The target is a bacterial DUF1801 domain-containing protein.

Target sequence: MASSKASTVAAYLDELPPDRRKAISSVRSLVRKHIPKGYSEGMGWGMITWHIPLSDYPDTYNGQPLCYVALAAQKNYCSLYLMGVYGDPAREKVLKDGFTNAGKKLDMGKSCVHFKSADDLPLDVIGDVIAGMPPEKLIAAIERAHGKKRSARKRVS

Starting binder sequence: GEEKEVKKLKKMLKAFKTKKMSKDEIQELLFQIEAQYLFGENLSDELEKLYEQMLDVLYKKYKKLQ

Computed backbone of the complex, before any changes:
């Protein structure tokens, strides 16, 4: 089957089998509850995304809104992508410790946490991690790492 | 060192250009490579160019699956 072409979160959820829809909807609710002000929910890359609108941060490397969290149903699991964890060893430790302390196994992909249901996740810890990086912190971290040189090269396009 | 990292990324870029990839593979790699690029401190010009090329290839492959 081709990748999702849904342009709204509601349409995306309607495409999913009931078990996947339930798992995704539960974690979407968690993200919506904890996501800092300034992120917008939408569809991108065939996934539910929470991103900084281009109107707020237009100078991105590819002209697309900067994505902070993404959530998708995949063939064999669901994936929760946490940009703030990947770039921050302290937050990565908080996440790993959260799974250990809850007696849950962390099934981690390259840039994401895999799950089959919300019960696989330490939801309180994930909520705290999501809440911990407002847009200005994400932008500051990227600009610190990126340096002025990268921004100048992008503008020359 | 950096020579090792450059060689690793060149190998990955070649694989991205030639390998058939599923939607799931492309999505996971896009997010991974984007995170490495965005949070990569003190990347050399060569490493930055390689990351940008990898993201461009992955994006184009994703668009073709649409």
């Amino acid at each position: 089957m081709a990748s999702s072409k849904a342009s709204t979160v509601a349409a995306y959820l309607d495409e999913l089998p009931p078990d996947r829809r339930k798992a995704i909807s539960s974690v979407r609710s968690l993200v919506r509850k904890h996501i800092p002000k300034g992120y917008s929910e939408g569809m991108g890359w065939g996934m539910i995304t929470w991103h900084i609108p281009l109107s707020d941060y237009p100078d991105t490397y590819n002209g697309q809104p900067l994505c902070y969290v993404a959530l998708a149903a995949q063939k064999n699991y669901c994936s929760l992508y946490l940009m703030g964890v990947y770039g921050d060893p302290a937050r990565e430790k908080v996440l790993k410790d959260g799974f250990t302390n809850a007696g849950k196994k962390l099934d981690m992909g390259k840039s994401c946490v895999h799950f089959k249901s919300a019960d696989d996740l330490p939801l309180d810890v994930i909520g705290d991690v999501i809440a911990g990086m407002p847009p200005e912190k994400l932008i500051a971290a990227i600009e610190r790492a990126h340096g002025k040189k990268r921004s100048a090269r992008k503008r020359v396009s | 060192g950096e020579e090792k990292e450059v060689k690793k990324l060149k190998k990955m870029l070649k694989a991205f250009k030639t390998k058939k990839m599923s939607k799931d593979e492309i999505q996971e790699l896009l997010f991974q490579i984007e995170a490495q690029y965005l949070f990569g401190e003190n990347l050399s010009d060569e490493l930055e160019k390689l990351y940008e090329q990898m993201l461009d290839v992955l994006y184009k492959k994703y668009k073709k699956l649409q």

All structures and binding outcomes described here were predicted by computation, and none was measured.

The first candidate carried Y62F, in the binder's third helix, and it outperformed the starting design in silico. The tyrosine had packed against the target's W45 and hydrogen-bonded to the backbone of W45 and G46. Phenylalanine gave up those bonds but kept the packing, so the ring seemed to matter more than the hydroxyl. Elsewhere, binder L43 and E48 gained hydrogen bonds to target K149 and H146, respectively. This became the best design so far.

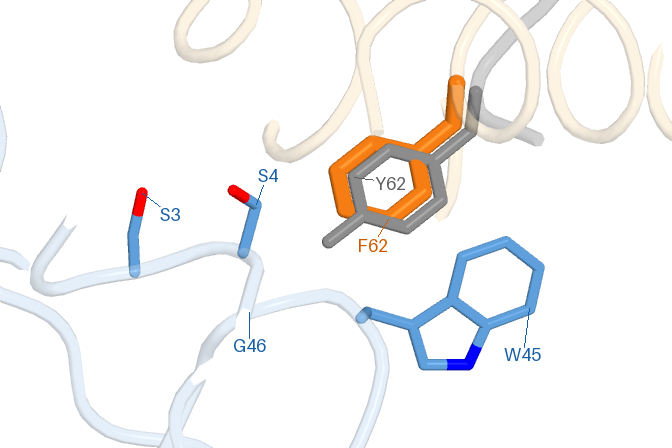
Y62F beside target W45 and G46, with the old side chain in gray, the new one in orange and target residues in blue. In every panel, a dashed line is a polar contact in that particular model; the description keeps to bonds found in a majority of the models.

Changing the same position again, with F62N, gave a candidate that was inferior by the score. The small, polar asparagine only grazed target W45, and binder L30 lost its contact with that tryptophan too, although F31 gained one. The indole probably needed a larger nonpolar partner here, and F62 stayed.

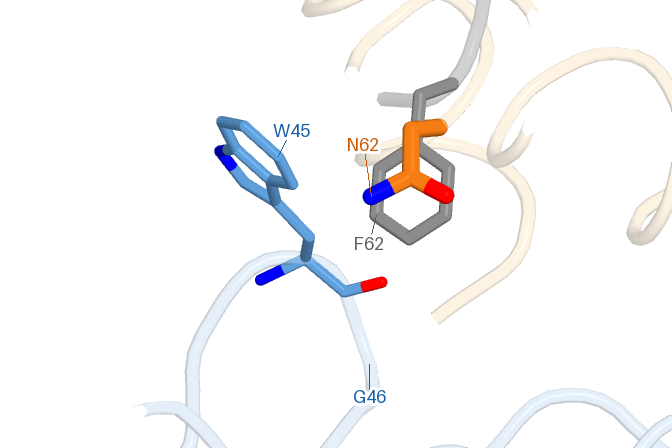
F62N with target W45 and G46.

Q32E and Q36V, both in the second helix, together outperformed the best design so far in silico. Glutamine 32 had simply rested on target K110. The glutamate packed against G109 and K110 and hydrogen-bonded to the backbone of K110, S111 and C112, as well as to the S111 side chain. Valine 36 traded a hydrogen bond to target Y86 for packing against Y86 and K110. A carboxylate is well suited to a loop offering backbone amides, which could explain the gain, but the substitutions were not tested apart. Both were carried forward.

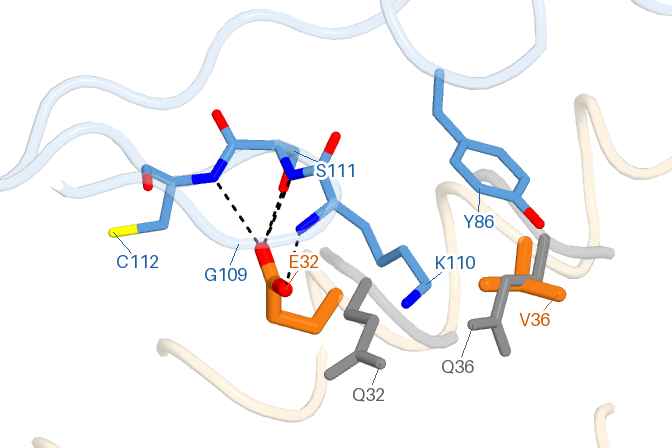
Q32E and Q36V with target Y86 and residues G109 to C112.

With Y37D, also in the second helix, the candidate underperformed in silico by a wide margin. The tyrosine had lain against target Y61 while its backbone hydrogen-bonded to H146 and R150. Aspartate retained only the bond to H146. Replacing an aromatic ring with a short, charged group likely removed useful cover from Y61, and the substitution was dropped.

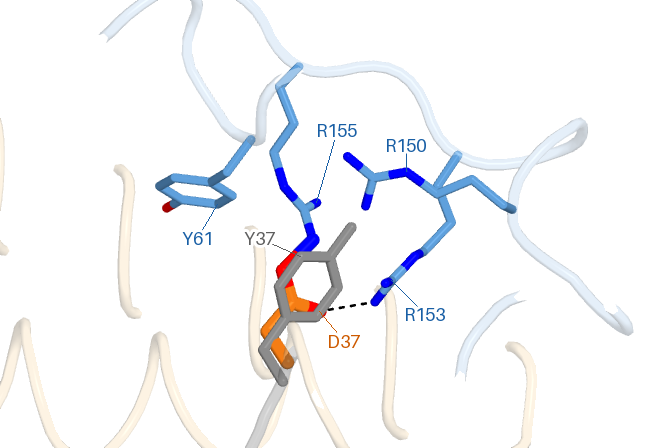
Y37D with target Y61, R150 and R153.

The pair L43V and Y59F came out about level with the best design so far. Binder position 43, in the loop before the third helix, only skimmed the target, at R150 before and K149 after. Phenylalanine 59 preserved the packing on target W45 but lost that on Q64, apparently a dispensable contact. Neither substitution was kept.

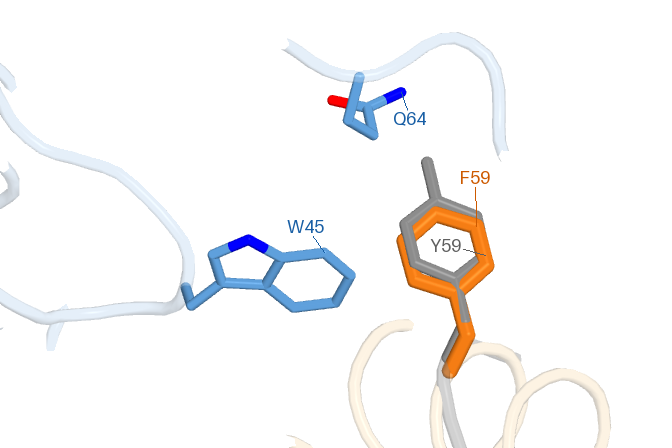
Y59F with target W45 and Q64.

A candidate combining E32Y and Y37F was far inferior by the score and was discarded. Tyrosine 32 still leaned on target K110, but all of the glutamate's hydrogen bonds to that loop disappeared. Phenylalanine 37 kept the packing on target Y61 and the backbone bond to H146, though not the one to R150. The larger loss of contacts made position 32 the likelier culprit, without clearing position 37.

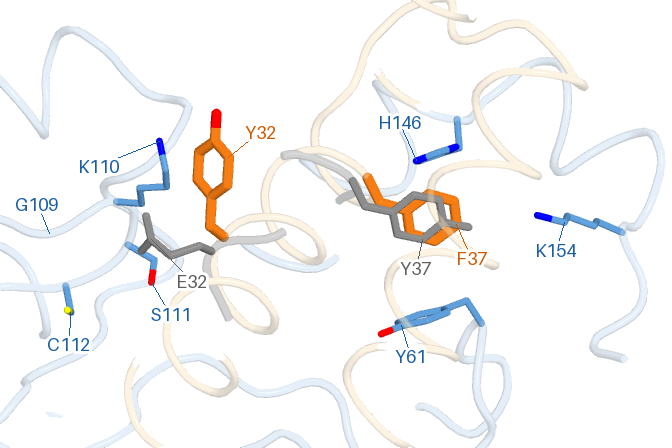
E32Y and Y37F with target Y61, G109 to C112 and H146.

D24N, Q27N, E34D and D45Y, introduced together, underperformed heavily in silico. Binder residue 24 lost its hydrogen bond to the target's K75 backbone and most of its contact with Q74. The shorter asparagine at 27 still bonded to the W45 backbone but no longer to Q74. Aspartate 34 held on to target Y61 while losing M83, and the binder's new Y45 merely brushed R153. The binder also shifted on the target, so the loss could not be pinned on one side chain, and none was retained.

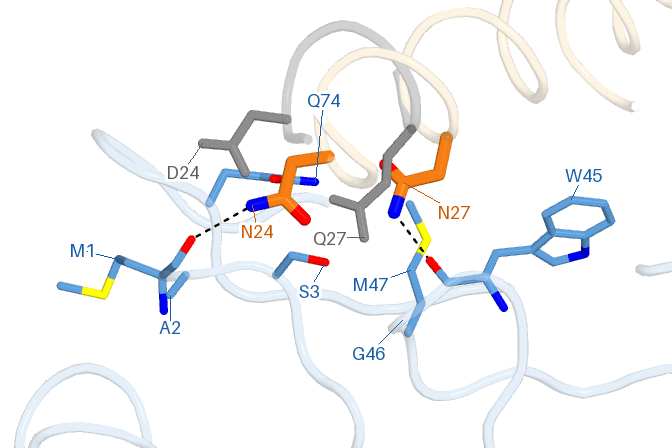
Q27N and D24N with target W45, G46, M47 and Q74.

Reversing a charge in the third helix with E48R left the score essentially unchanged. The glutamate had formed salt bridges with target R150 and R153, whereas arginine packed on H146 and hydrogen-bonded to the A145 backbone. Either the new contacts compensated or those salt bridges contributed little. The design kept E48.

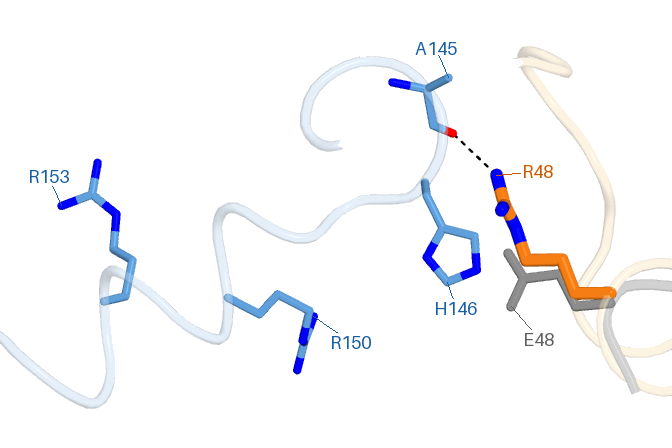
E48R with target A145, H146, R150 and R153.

The candidate with D24H, F39Y, G40M and N42R was markedly inferior by the score. Histidine 24 exchanged the bond to the target's K75 backbone for hydrogen bonds to Q74 and Y77. At the end of the binder's second helix, tyrosine 39 kept target M83, L138 and I142 but lost G84, Y86 and A141. In the following loop, methionine 40 hardly reached the target and arginine 42 made no lasting contact. A hydroxyl may have been unwelcome in the largely nonpolar patch around 39, though that was not isolated. The set was rejected.

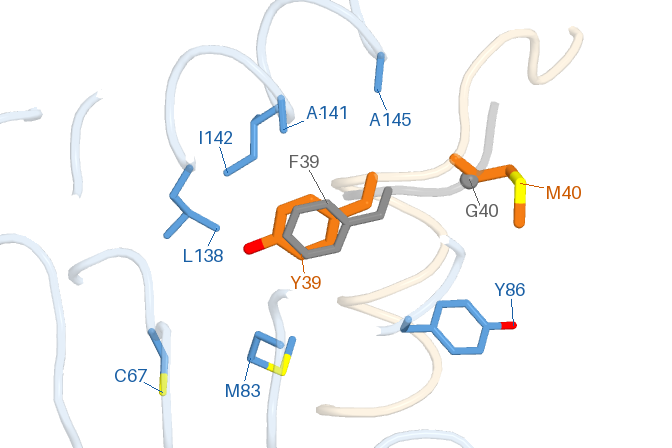
F39Y and G40M with target M83, Y86, L138, A141, I142 and A145.

Q27M with L43E underperformed in silico. Methionine 27 preserved the packing on target M47 but could not replace the glutamine's hydrogen bonds to Q74 and the W45 backbone. Binder residue 43 went from a glancing contact with R150 to no steady one. The missing bonds at 27 were the more plausible cause, and both original residues stayed.

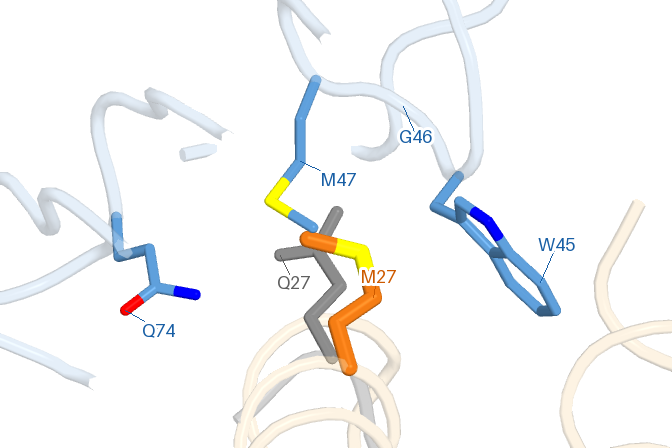
Q27M with target W45, G46, M47 and Q74.

On its own, F39L roughly matched the best design so far. Leucine covered less than the ring had, keeping target M83, A141 and I142 and giving up G84, Y86 and L138, while binder A35 settled against Y86. The patch evidently tolerated an aliphatic side chain as well as phenylalanine, but the substitution was not adopted at this point.

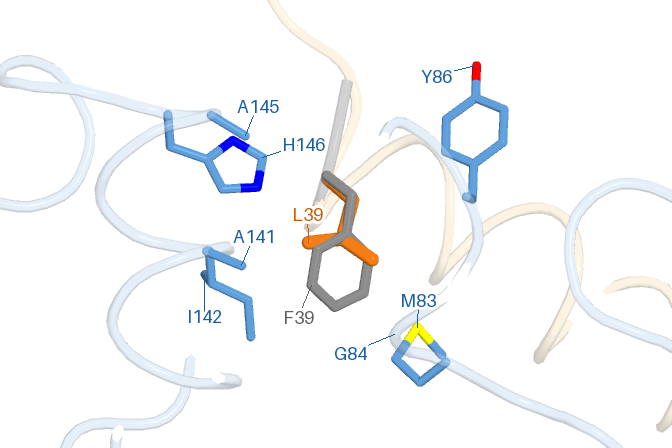
F39L with target M83, G84, Y86, A141 and I142.

K14E, in the binder's first helix, made no appreciable difference in silico. Neither lysine nor glutamate held a contact with the target, which was consistent with the indifference to charge. K14 remained.

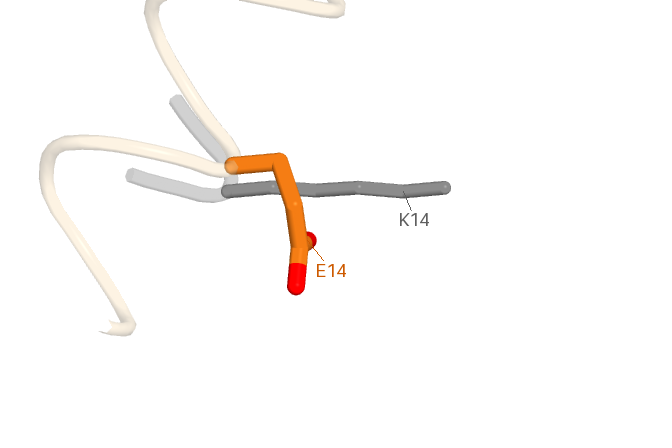
K14E, with no target residue near enough to be drawn.

Next came Q27S, E41M, F62I and Q66E, a combination that was inferior by the score. Serine 27 lost the glutamine's hydrogen bonds and only brushed target M47, Q74 and Y81. The binder's terminal residue, 66, lost its hydrogen bond to target S4. Methionine 41 packed more fully on A145, and isoleucine 62 still lay against W45. The result fitted a need for glutamine's reach and polarity at 27, although the other substitutions may have contributed. None was carried forward.

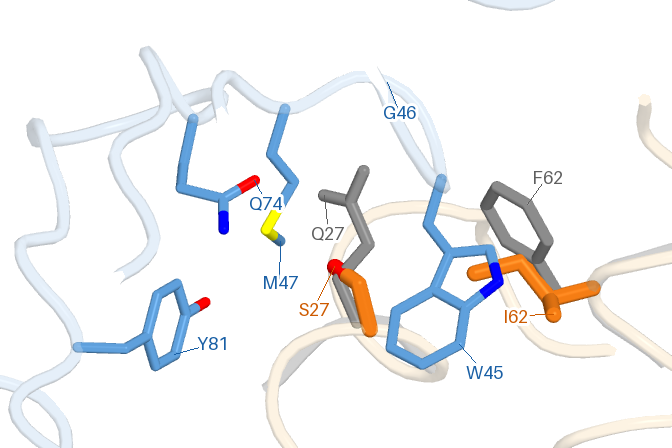
Q27S and F62I with target W45, G46, M47, Q74 and Y81.

D24L, E32Y, A35G and E48D together underperformed severely in silico and were set aside. Tyrosine 32 packed on target Y86 and K110 but again forfeited the glutamate's hydrogen bonds, and binder V36 lost its packing on those same residues. Leucine 24 kept target Q74 without bonding to K75, while aspartate 48 retained the salt bridge to R153 and bonded to H146. Glycine 35 had little contact and may have loosened the helix. Both candidates containing E32Y had fared very poorly, which suggested, without proving, that the carboxylate was important.

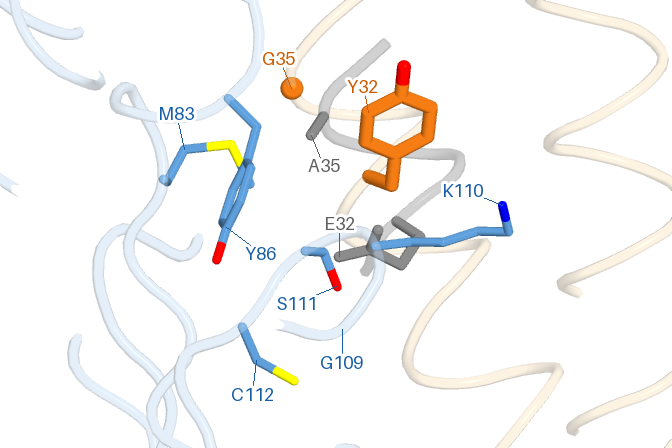
E32Y and A35G with target M83, Y86 and G109 to C112.

The candidate bearing E28H, F31M, F39L and Y59M was superior by the score. Histidine 28 stayed against target C112 and hydrogen-bonded to Y81, where the glutamate had bonded to H114. Methionine 31, in the middle of the second helix, kept the ring's contacts with target M47, A70 and Y81 in the strands and with C67. It gained M83 while losing W45 and a backbone bond to S111, and its flexibility may have suited this nonpolar surface. Leucine 39 packed on target A141 and I142, and methionine 59 on W45 and N62. Binder Q27 also gained a bond to the target's G46 backbone, and binder D45 a salt bridge to K149. F39L had been neutral alone, so the benefit probably involved the other substitutions, but none could be singled out. This became the best design so far.

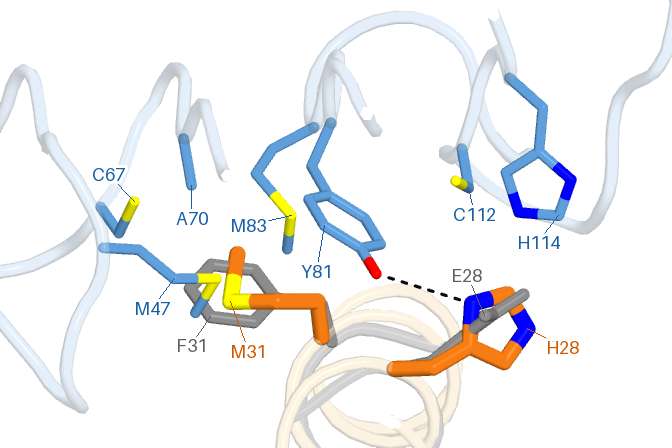
F31M and E28H with target M47, C67, A70, Y81, M83, C112 and H114.

H28Y, L55A, M59Q and K63R together performed about as well in silico as the design they were built on. Tyrosine 28 kept target C112 but lost the hydrogen bond to Y81. In the third helix, alanine 55 still touched target Y61, glutamine 59 added a hydrogen bond to Y61 while keeping W45 and N62, and arginine 63 lay on W45 as lysine had. Small gains and losses may have cancelled, and the substitutions were not kept.

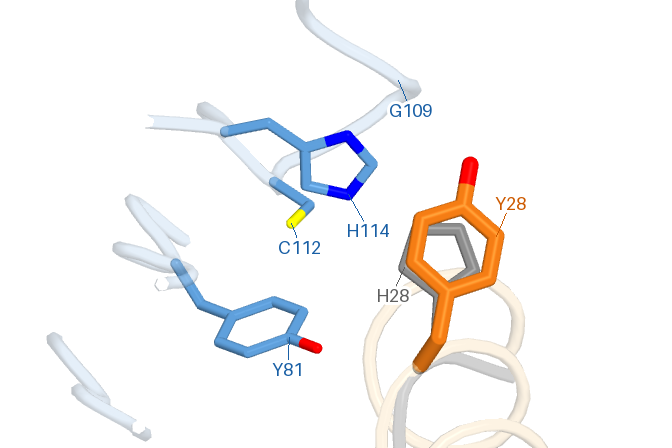
H28Y with target Y81, C112 and H114.

The best design overall therefore carried E28H, F31M, Q32E, Q36V, F39L, Y59M and Y62F. It was far superior to the starting design by the score, and its interface was predicted with confidence.

Final binder sequence: GEEKEVKKLKKMLKAFKTKKMSKDEIQHLLMEIEAVYLLGENLSDELEKLYEQMLDVLMKKFKKLQ

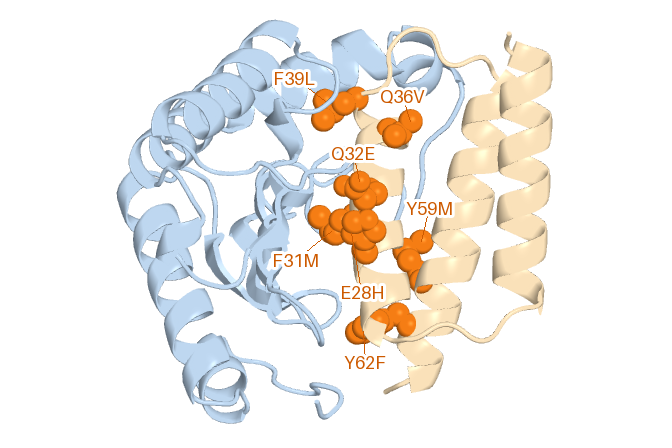
The final complex, with the target in pale blue, the binder in pale orange and side chains that differ from the start as orange spheres.

For this target, the predictions favored a binder whose second helix carried most of the interface, with nonpolar packing flanked by well-placed hydrogen bonds. The preferred design set methionine 31 against target M47, A70, Y81 and M83, valine 36 against Y86 and K110, and leucine 39 against A141 and I142, where phenylalanine also served. Tyrosine 37, with E34 and L38, covered target Y61. Among the polar side chains, the predictions favored glutamate 32 for the backbone of target K110 to C112 and glutamine 27 for the W45 backbone and Q74, with D24 and H28 bonding to target K75 and Y81. In the third helix, phenylalanine was the favored partner at 62 for target W45, while binder positions 48 and 59 appeared tolerant, as did 14, away from the interface.

The clearest things to avoid for predicted binding were aspartate at 37 and asparagine at 62, each a short polar residue replacing a ring that lay against a target aromatic. Tyrosine at 32 and shorter or nonpolar residues at 27 were also disfavored, though that evidence came only from combined substitutions.